A phenylalanine on a helical face of the target offers a binder an aromatic ring to settle against, with leucines, a valine, a tyrosine and several charged side chains nearby. The target is a VapC45 PIN-like domain-containing protein from Actinomycetes, possibly just one domain of it.

Target sequence: MSTPRFDTSTTASPDHVPAAPQSSRWFVDENSLGVAKALAYVRGDITWPGAPDGPVPAGAADTAWLPIVGRAGLVVLTRDKRIRSRPLERQTLLDHGVRACFLTSGGSLDLFSQLRLWLRYWDDIESLVIEQPAPWLASVTRTGVRVFDTCGTDRQPS

Starting minibinder, 71 residues in three helices: MSKEWVEEYMRKFEEAAKRGDERAKMNLMLEALDELERNMRSEEEIREYGKEYKKEFVELLERLGELRAQQ

Structure prediction before any mutation:
């Protein structure tokens, strides 16, 4: 008796402006909001938790935003060293089909230094996005971009 | 970083913004960050540097500084 049906949502809200909210390509996680906003000053395809019209609400737990980011095909930019060092968190990203770049500076790097690294290696990161199918994890350091994991089989060799 | 450098930077940035050239704006932001790193190493130096430059570059630094401020 029940047939699948489209739930027609109500029409556009009073605040809605027809934009291209699905044009984002890059997701900056919540521990790097300063980076997100600086990049958004110079390009239109950046999103972050709580961004206007963005798919991820502010304060979202990893279990909430990873599926969203993975399904949307957004590339993650983050400083979160826990993902590199904690096998379960690393595997969770890979299981969601995520592509992620990590600044591996130890977290003491100030905003300008973080921005400088992202901007300096942006072309290399874009080349990686084009050439390497998801999922993958890459590090970004003062010396460049390096992929360090490309499969969801979950073994860290420790 | 000279006054002439800042004025030329802001002119280029405005032109890139008018034509929607995101790559050019990113390259200009990187150039500004490189110039700041070469000339300044601390928050105090950044504030002192801003006092010597005109409103447009101070606005860029303030915008970046606001983003550096927590939350």
């Amino acid at each position: 008796m029940s047939t699948p049906r489209f739930d027609t949502s109500t029409t556009a809200s009073p605040d809605h402006v027809p934009a291209a909210p699905q044009s984002s390509r890059w997701f900056v996680d919540e521990n790097s909001l300063g980076v997100a906003k600086a990049l958004a000053y110079v390009r239109g395809d950046i999103t972050w938790p709580g961004a206007p019209d963005g798919p991820v609400p502010a304060g979202a737990a990893d279990t909430a935003w990873l599926p969203i980011v993975g399904r949307a095909g957004l590339v993650v930019l983050t400083r979160d060293k826990r993902i590199r060092s904690r096998p379960l968190e690393r595997q969770t990203l890979l299981d969601h089909g995520v592509r992620a770049c990590f600044l591996t500076s130890g977290g003491s790097l100030d905003l300008f230094s973080q921005l400088r690294l992202w901007l300096r290696y942006w072309d290399d990161i874009e080349s990686l996005v084009i050439e390497q199918p998801a999922p993958w994890l890459a590090s970004v350091t003062r010396t460049g971009v390096r992929v360090f994991d490309t499969c969801g089989t979950d073994r860290q060799p420790s | 970083m000279s006054k002439e450098w800042v004025e030329e930077y802001m002119r280029k940035f405005e032109e890139a913004a008018k034509r929607g050239d995101e790559r050019a704006k990113m390259n200009l932001m990187l150039e500004a960050l490189d110039e700041l790193e070469r000339n300044m190493r601390s928050e105090e130096e950044i504030r002192e540097y801003g006092k010597e430059y005109k409103k447009e570059f101070v606005e860029l630094l303030e915008r970046l500084g606001e983003l550096r401020a927590q939350q």

Every structure here is computed, and every verdict on binding is inferred from those structures, with nothing measured.

That ring is the target's Phe112. The binder's second helix lies across the site, from the target's Val42 past Leu119 to Phe112, while the third reaches Tyr41 and Asp110. Each variant is built on and compared with the reference, the best design so far, initially the starting sequence.

Is R23K/K25L/S42A/K54R worth synthesizing for tighter binding? No, it is predicted to bind worse. The binder's Arg23 forms salt bridges with the target's Asp123 and Glu126, whereas lysine keeps only Asp123. Leu25 meets the target's Val42 as lysine did, and positions 42 and 54 have no steady contact. The narrower charge pairing may matter, but the binder also shifts.

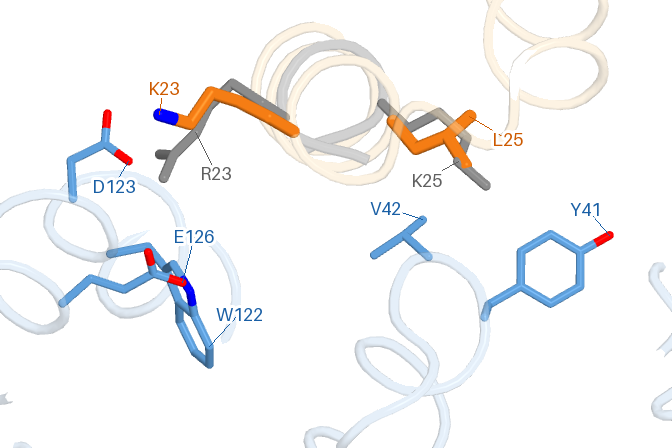
R23K and K25L, with old side chains in gray, new ones in orange, and target residues including Val42, Asp123 and Glu126 in blue. Each close-up shows one of several predicted models, with close polar atoms joined by dashes; the text goes by what most predictions agree on, which may be fewer bonds.

Is predicted binding gained or reduced with E22T/L30Q/D34Q/R68N? Reduced. Threonine drops the hydrogen bond to the target's Gly44 backbone. Gln30 keeps the target's Leu119 but leaves Arg116 and Arg120, while Gln34 and Asn68 give up salt bridges to its Arg116 and Asp110. The pose moves, and no single loss can be blamed.

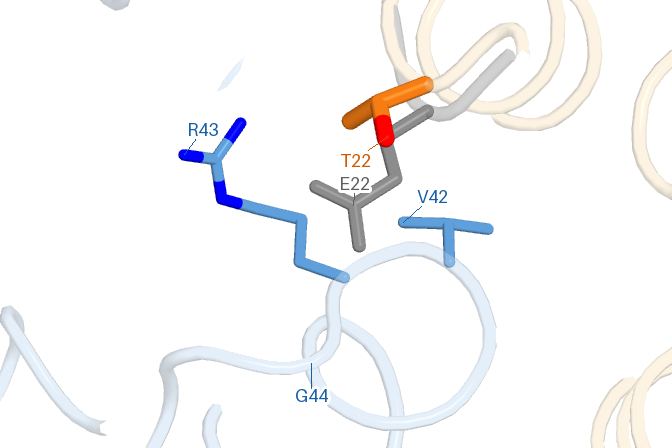
E22T beside the target's Val42, Arg43 and Gly44.

Does L36M model as a stronger binder than the reference, or a weaker one? Neither; it comes out about equal. Methionine rests against the target's Phe112 as leucine does, suggesting that either hydrophobic chain suits the ring.

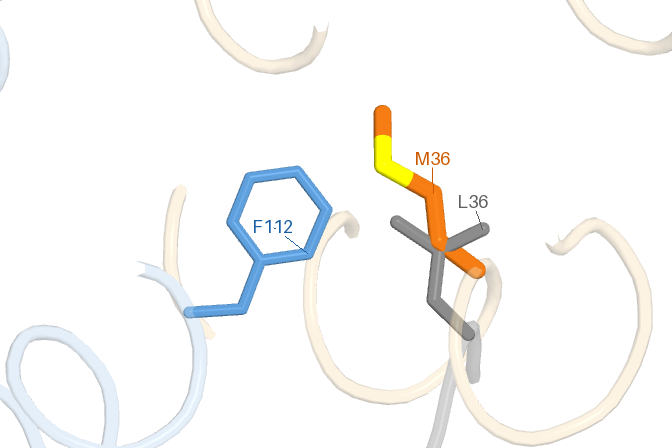
L36M beside the target's Phe112.

Is E8D/L36M/M40I worth making for a tighter hold? Probably not; predicted binding looks unchanged. Met36 again meets the target's Phe112, and binder positions 8 and 40 make no lasting contact before or after.

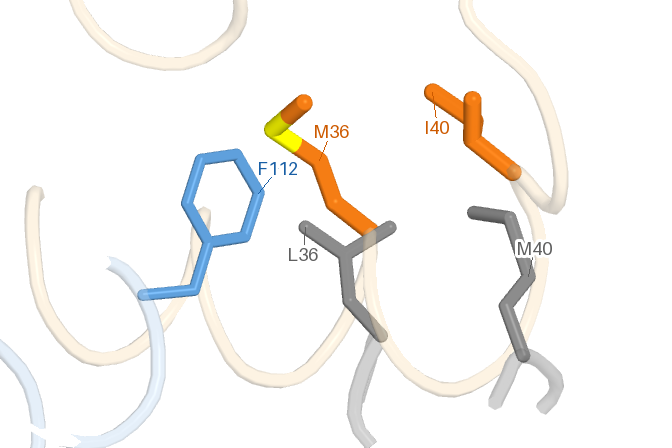
L36M and M40I with the target's Phe112.

Does L64V gain or lose binding? Neither, by prediction. Leu64, in the binder's third helix, touches the target's Phe112, while the shorter valine only grazes Tyr41. The binder's Arg68 also loosens against the target's Asp110, as it does with L36M, so these contacts appear dispensable.

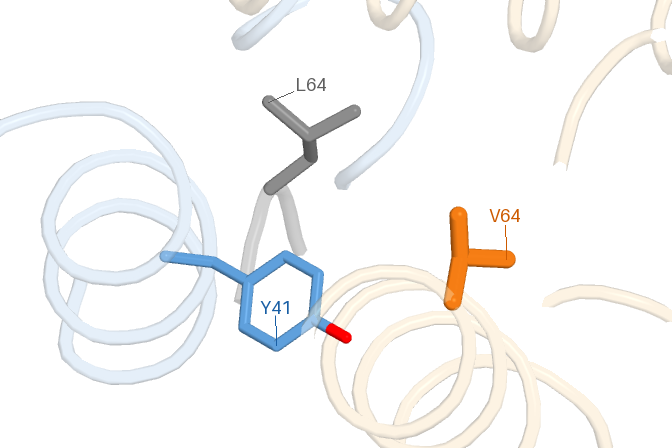
L64V near the target's Tyr41, with the old binder overlaid on the new pose.

Is F13M/R38E/R41E/I46K expected to be stronger or weaker? Neither; it is about equivalent. Methionine in the first helix gives up the phenylalanine's contact with the target's Tyr41 and Val42, and the other mutated positions stay unengaged. The binder shifts, bringing its Lys54 and Phe57 to the target's Phe112 in place of Leu64, so gains may offset losses.

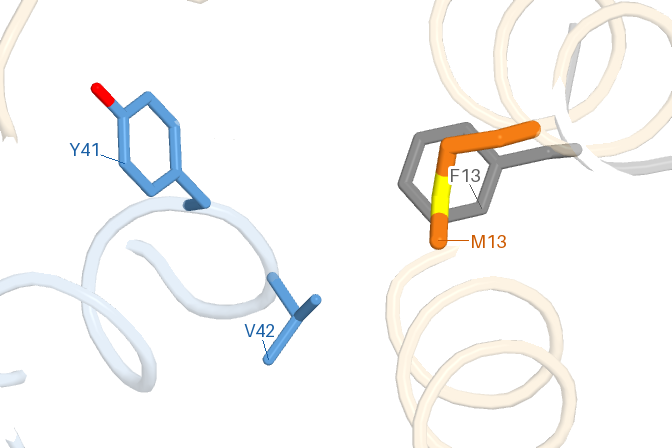
F13M with the target's Tyr41 and Val42.

Would E22S be worth synthesizing? Probably not; modelled binding stays about level. The binder's Glu22 leans on the target's Arg43 and hydrogen-bonds to the Gly44 backbone, but sits near the like-charged Asp45. Serine avoids that charge and bonds to the target's Val42 backbone instead, apparently an even trade.

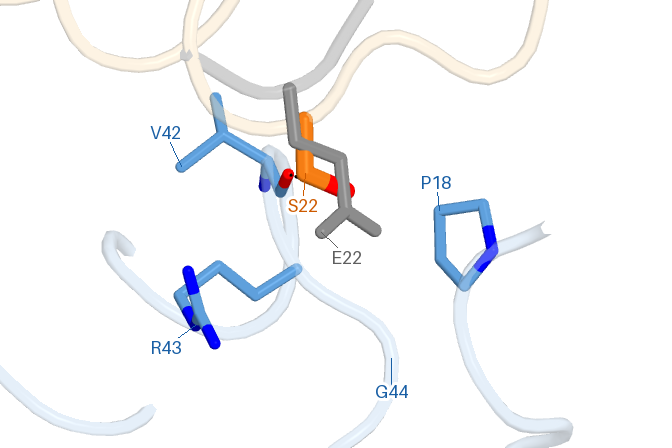
E22S with the target's Val42, Arg43 and Gly44.

Is binding gained or reduced with K25E/D34W/E37A/R68Y? Greatly reduced, in the prediction, and no reliable pose emerges. The mutations remove both acids that pair with the target's Arg116, replace the arginine that pairs with its Asp110, and put a charge of opposite sign beside its Val42. Leaving Arg116 without a partner is one plausible cause.

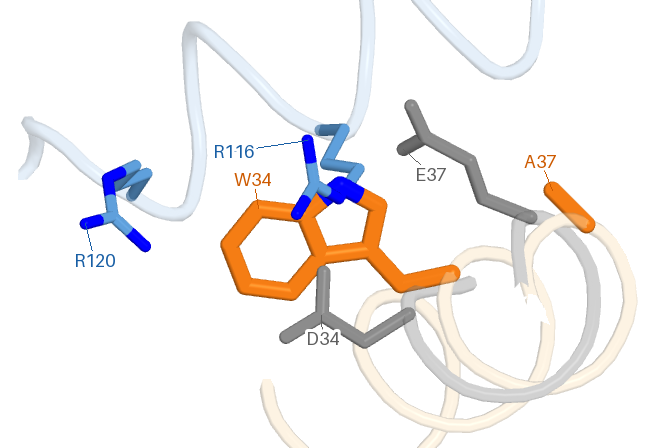
D34W and E37A near the target's Arg116 and Arg120, overlaid on the reference pose.

Which better describes N27R/I46S/Q70A, stronger or weaker than the reference? A stronger binder, as predicted, and it becomes the reference. None of these positions holds the target steadily before or after, so the effect seems indirect. The pose shifts: the binder's Met29 reaches the target's Leu115, and its Lys54 and Phe57 meet Phe112, while its Phe13 and Leu64 lose earlier contacts. A similar third-helix rearrangement brings no gain with F13M/R38E/R41E/I46K, so that alone is no explanation.

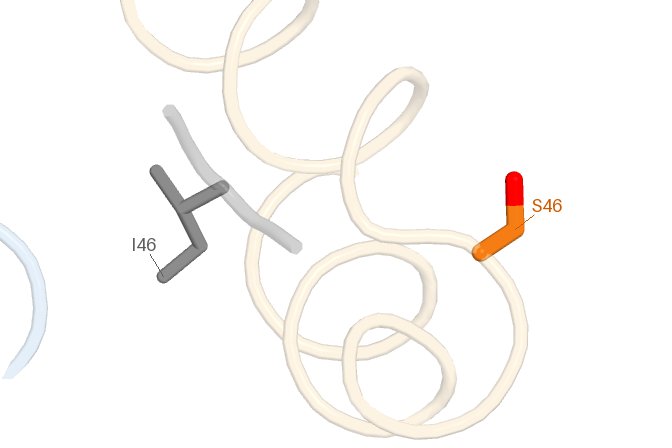
I46S, with the old binder overlaid on the new pose and no target residue close enough to draw.

Is K25F/L30F/L36K/K54E worth making for tighter binding? No, the model has it binding worse. The new phenylalanines keep their predecessors' partners. Lys36 trades the target's Phe112 for a salt bridge with Asp110, and Glu54 brings negative charge to that ring. The binder's Glu22 also lets go of the target's Arg43 and Gly44. Losing hydrophobic cover on Phe112 may contribute.

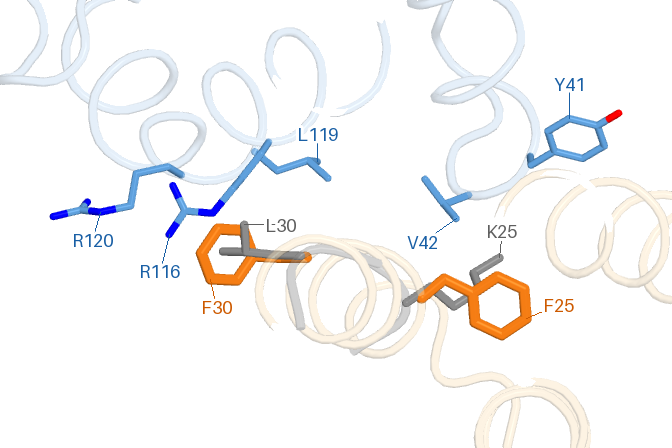
K25F and L30F with the target's Val42, Arg116, Leu119 and Arg120.

Is predicted binding gained or reduced with E44G? Gained, and the mutation is carried forward. Position 44 lies in the loop between the binder's second and third helices, with no steady target contact either way. The binder's Glu37 even loses its salt bridge to the target's Arg116. The contacts do not explain the gain, though glycine may ease the turn.

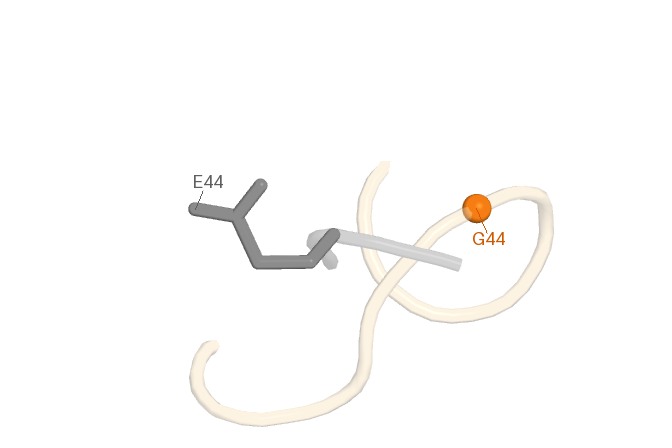
E44G, with the old binder overlaid on the new pose and no target residue within drawing range.

Is E8N/G20N/K25L/E45G a stronger binder or a weaker one? Stronger, by prediction, and it is the new reference. Only position 25 touches the target, where leucine offers Val42 a wholly hydrophobic partner in place of lysine. Position 8 is in the first helix, and 20 and 45 are in loops. K25L also appears in an earlier, weaker variant and is never tested alone, so the credit stays shared.

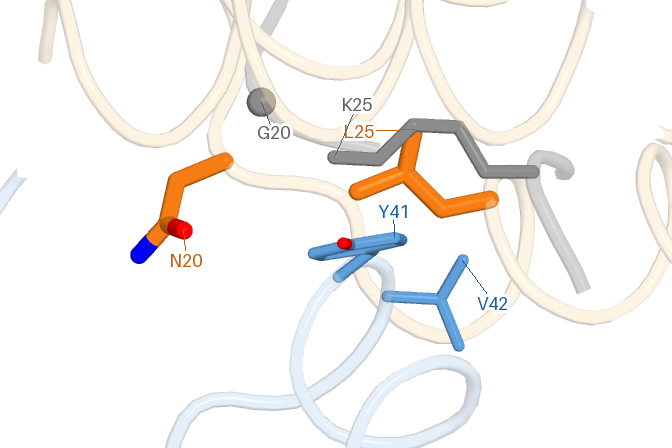
K25L and G20N with the target's Tyr41 and Val42.

Is F13L/L33W/L36I/E37M worth synthesizing? No, it is predicted to bind far worse, with no trustworthy pose. In the reference, the binder's Leu33 nestles among the target's Phe112, Leu115 and Arg116, flanked by Leu36 on Phe112 and Glu37 on Arg116, while Phe13 is unengaged. Tryptophan may be too large for that niche, although the other mutations could contribute.

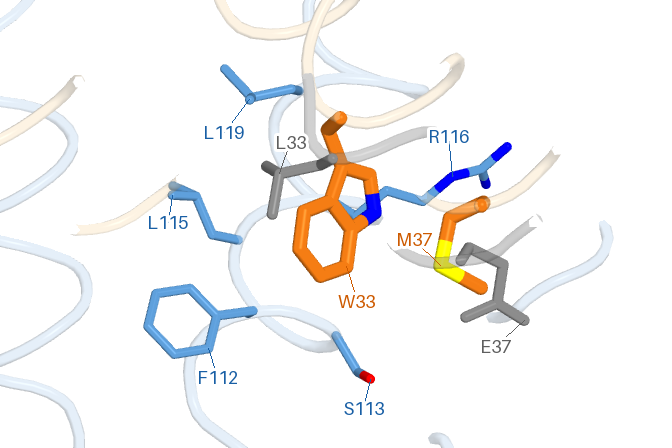
L33W and E37M with the target's Phe112, Leu115 and Arg116.

Does L25V gain or lose binding? It loses, in the model. Valine still touches the target's Val42, but the binder's Met26 comes off that residue. The binder's Glu22 swaps its backbone bond with Gly44 for salt bridges to the target's Arg25 and Arg43. The shorter, beta-branched side chain, also less suited to a helix, may unsettle this end of the interface.

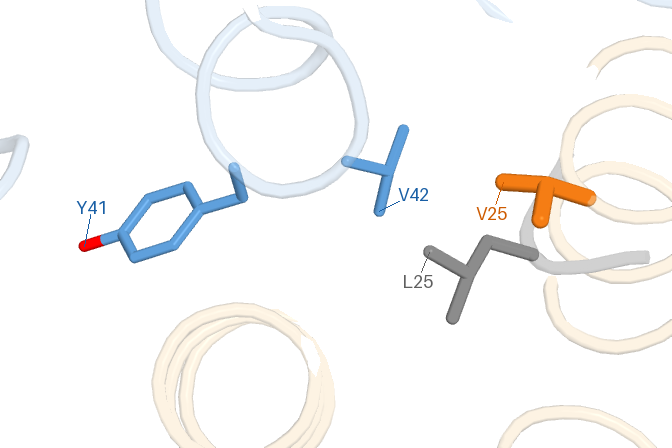
L25V beside the target's Tyr41 and Val42.

Is E37R expected to be stronger or weaker than the reference? Much weaker. Glutamate lies against the target's Arg116, and arginine there sets positive charge against positive charge. The binder's Leu64 and Arg68 also leave the target's Tyr41. Repulsion is the likely cause, since Glu37 has already lost its steady salt bridge in the reference.

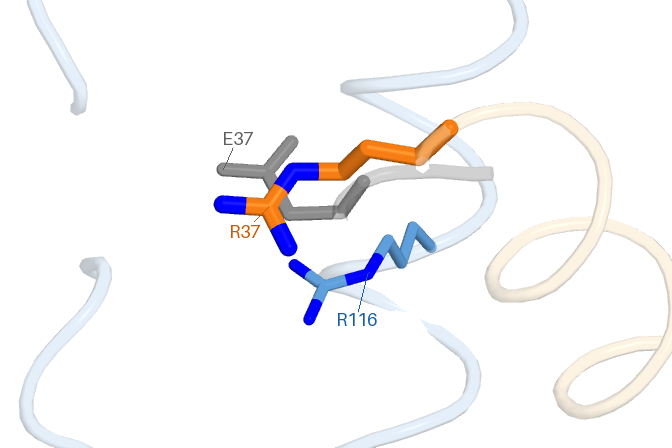
E37R beside the target's Arg116.

Is L25F/L30Y/L33K/L64I worth making for tighter binding? No, predicted binding is far worse, and the pose is uncertain. Larger rings replace leucines facing the target's Val42 and Leu119, and isoleucine replaces the one at its Tyr41. Lys33 would put a charge into a hydrophobic niche beside the target's Arg116, making it a reasonable but unproven suspect.

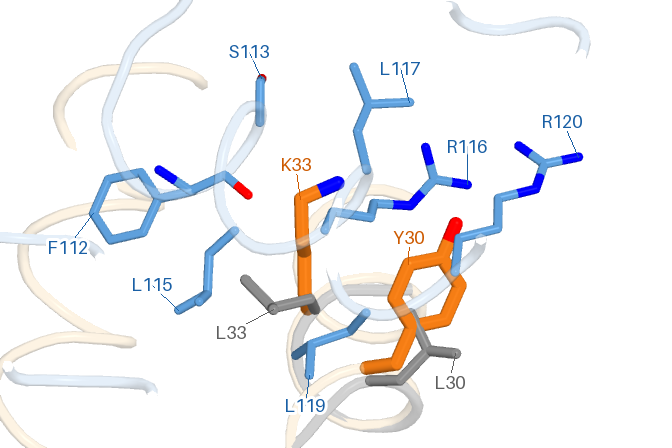
L33K and L30Y with the target's Phe112, Leu115, Arg116 and Leu119, overlaid on the reference pose.

The best design overall combines N27R/I46S/Q70A, E44G and E8N/G20N/K25L/E45G. It is predicted to bind far better than the start, with a confidently modelled interface.

Final sequence: MSKEWVENYMRKFEEAAKRNDERALMRLMLEALDELERNMRSEGGSREYGKEYKKEFVELLERLGELRAAQ

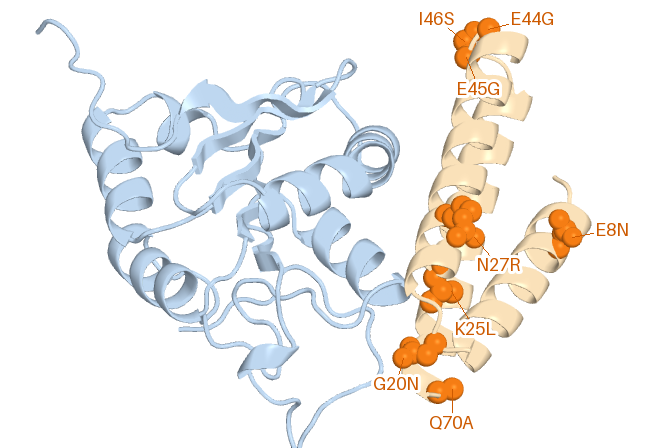
The final complex, with the target pale blue, the binder pale orange and side chains changed from the start as orange spheres.

What does this target want from a binder? The predictions favor a hydrophobic stripe along the second helix: Leu25, Met26 and Met29 over the target's Val42, Leu30 at its Leu119, and Leu33 and Leu36 at its Phe112, with methionine tolerated at 36. The third helix adds Lys54, Phe57 and Val58 around Phe112, and Leu64 and Arg68 at the target's Tyr41.

Complementary charges border the stripe: the binder's Arg23 with the target's Asp123 and Glu126, Asp34 with Arg116, and Lys54 with Asp110. Away from the interface, the predictions favor glycine at binder position 44. They disfavor arginine at 37 and valine at 25 and, less certainly because the mutations come in groups, bulk or charge at 33 and removal of the acids facing the target's Arg116.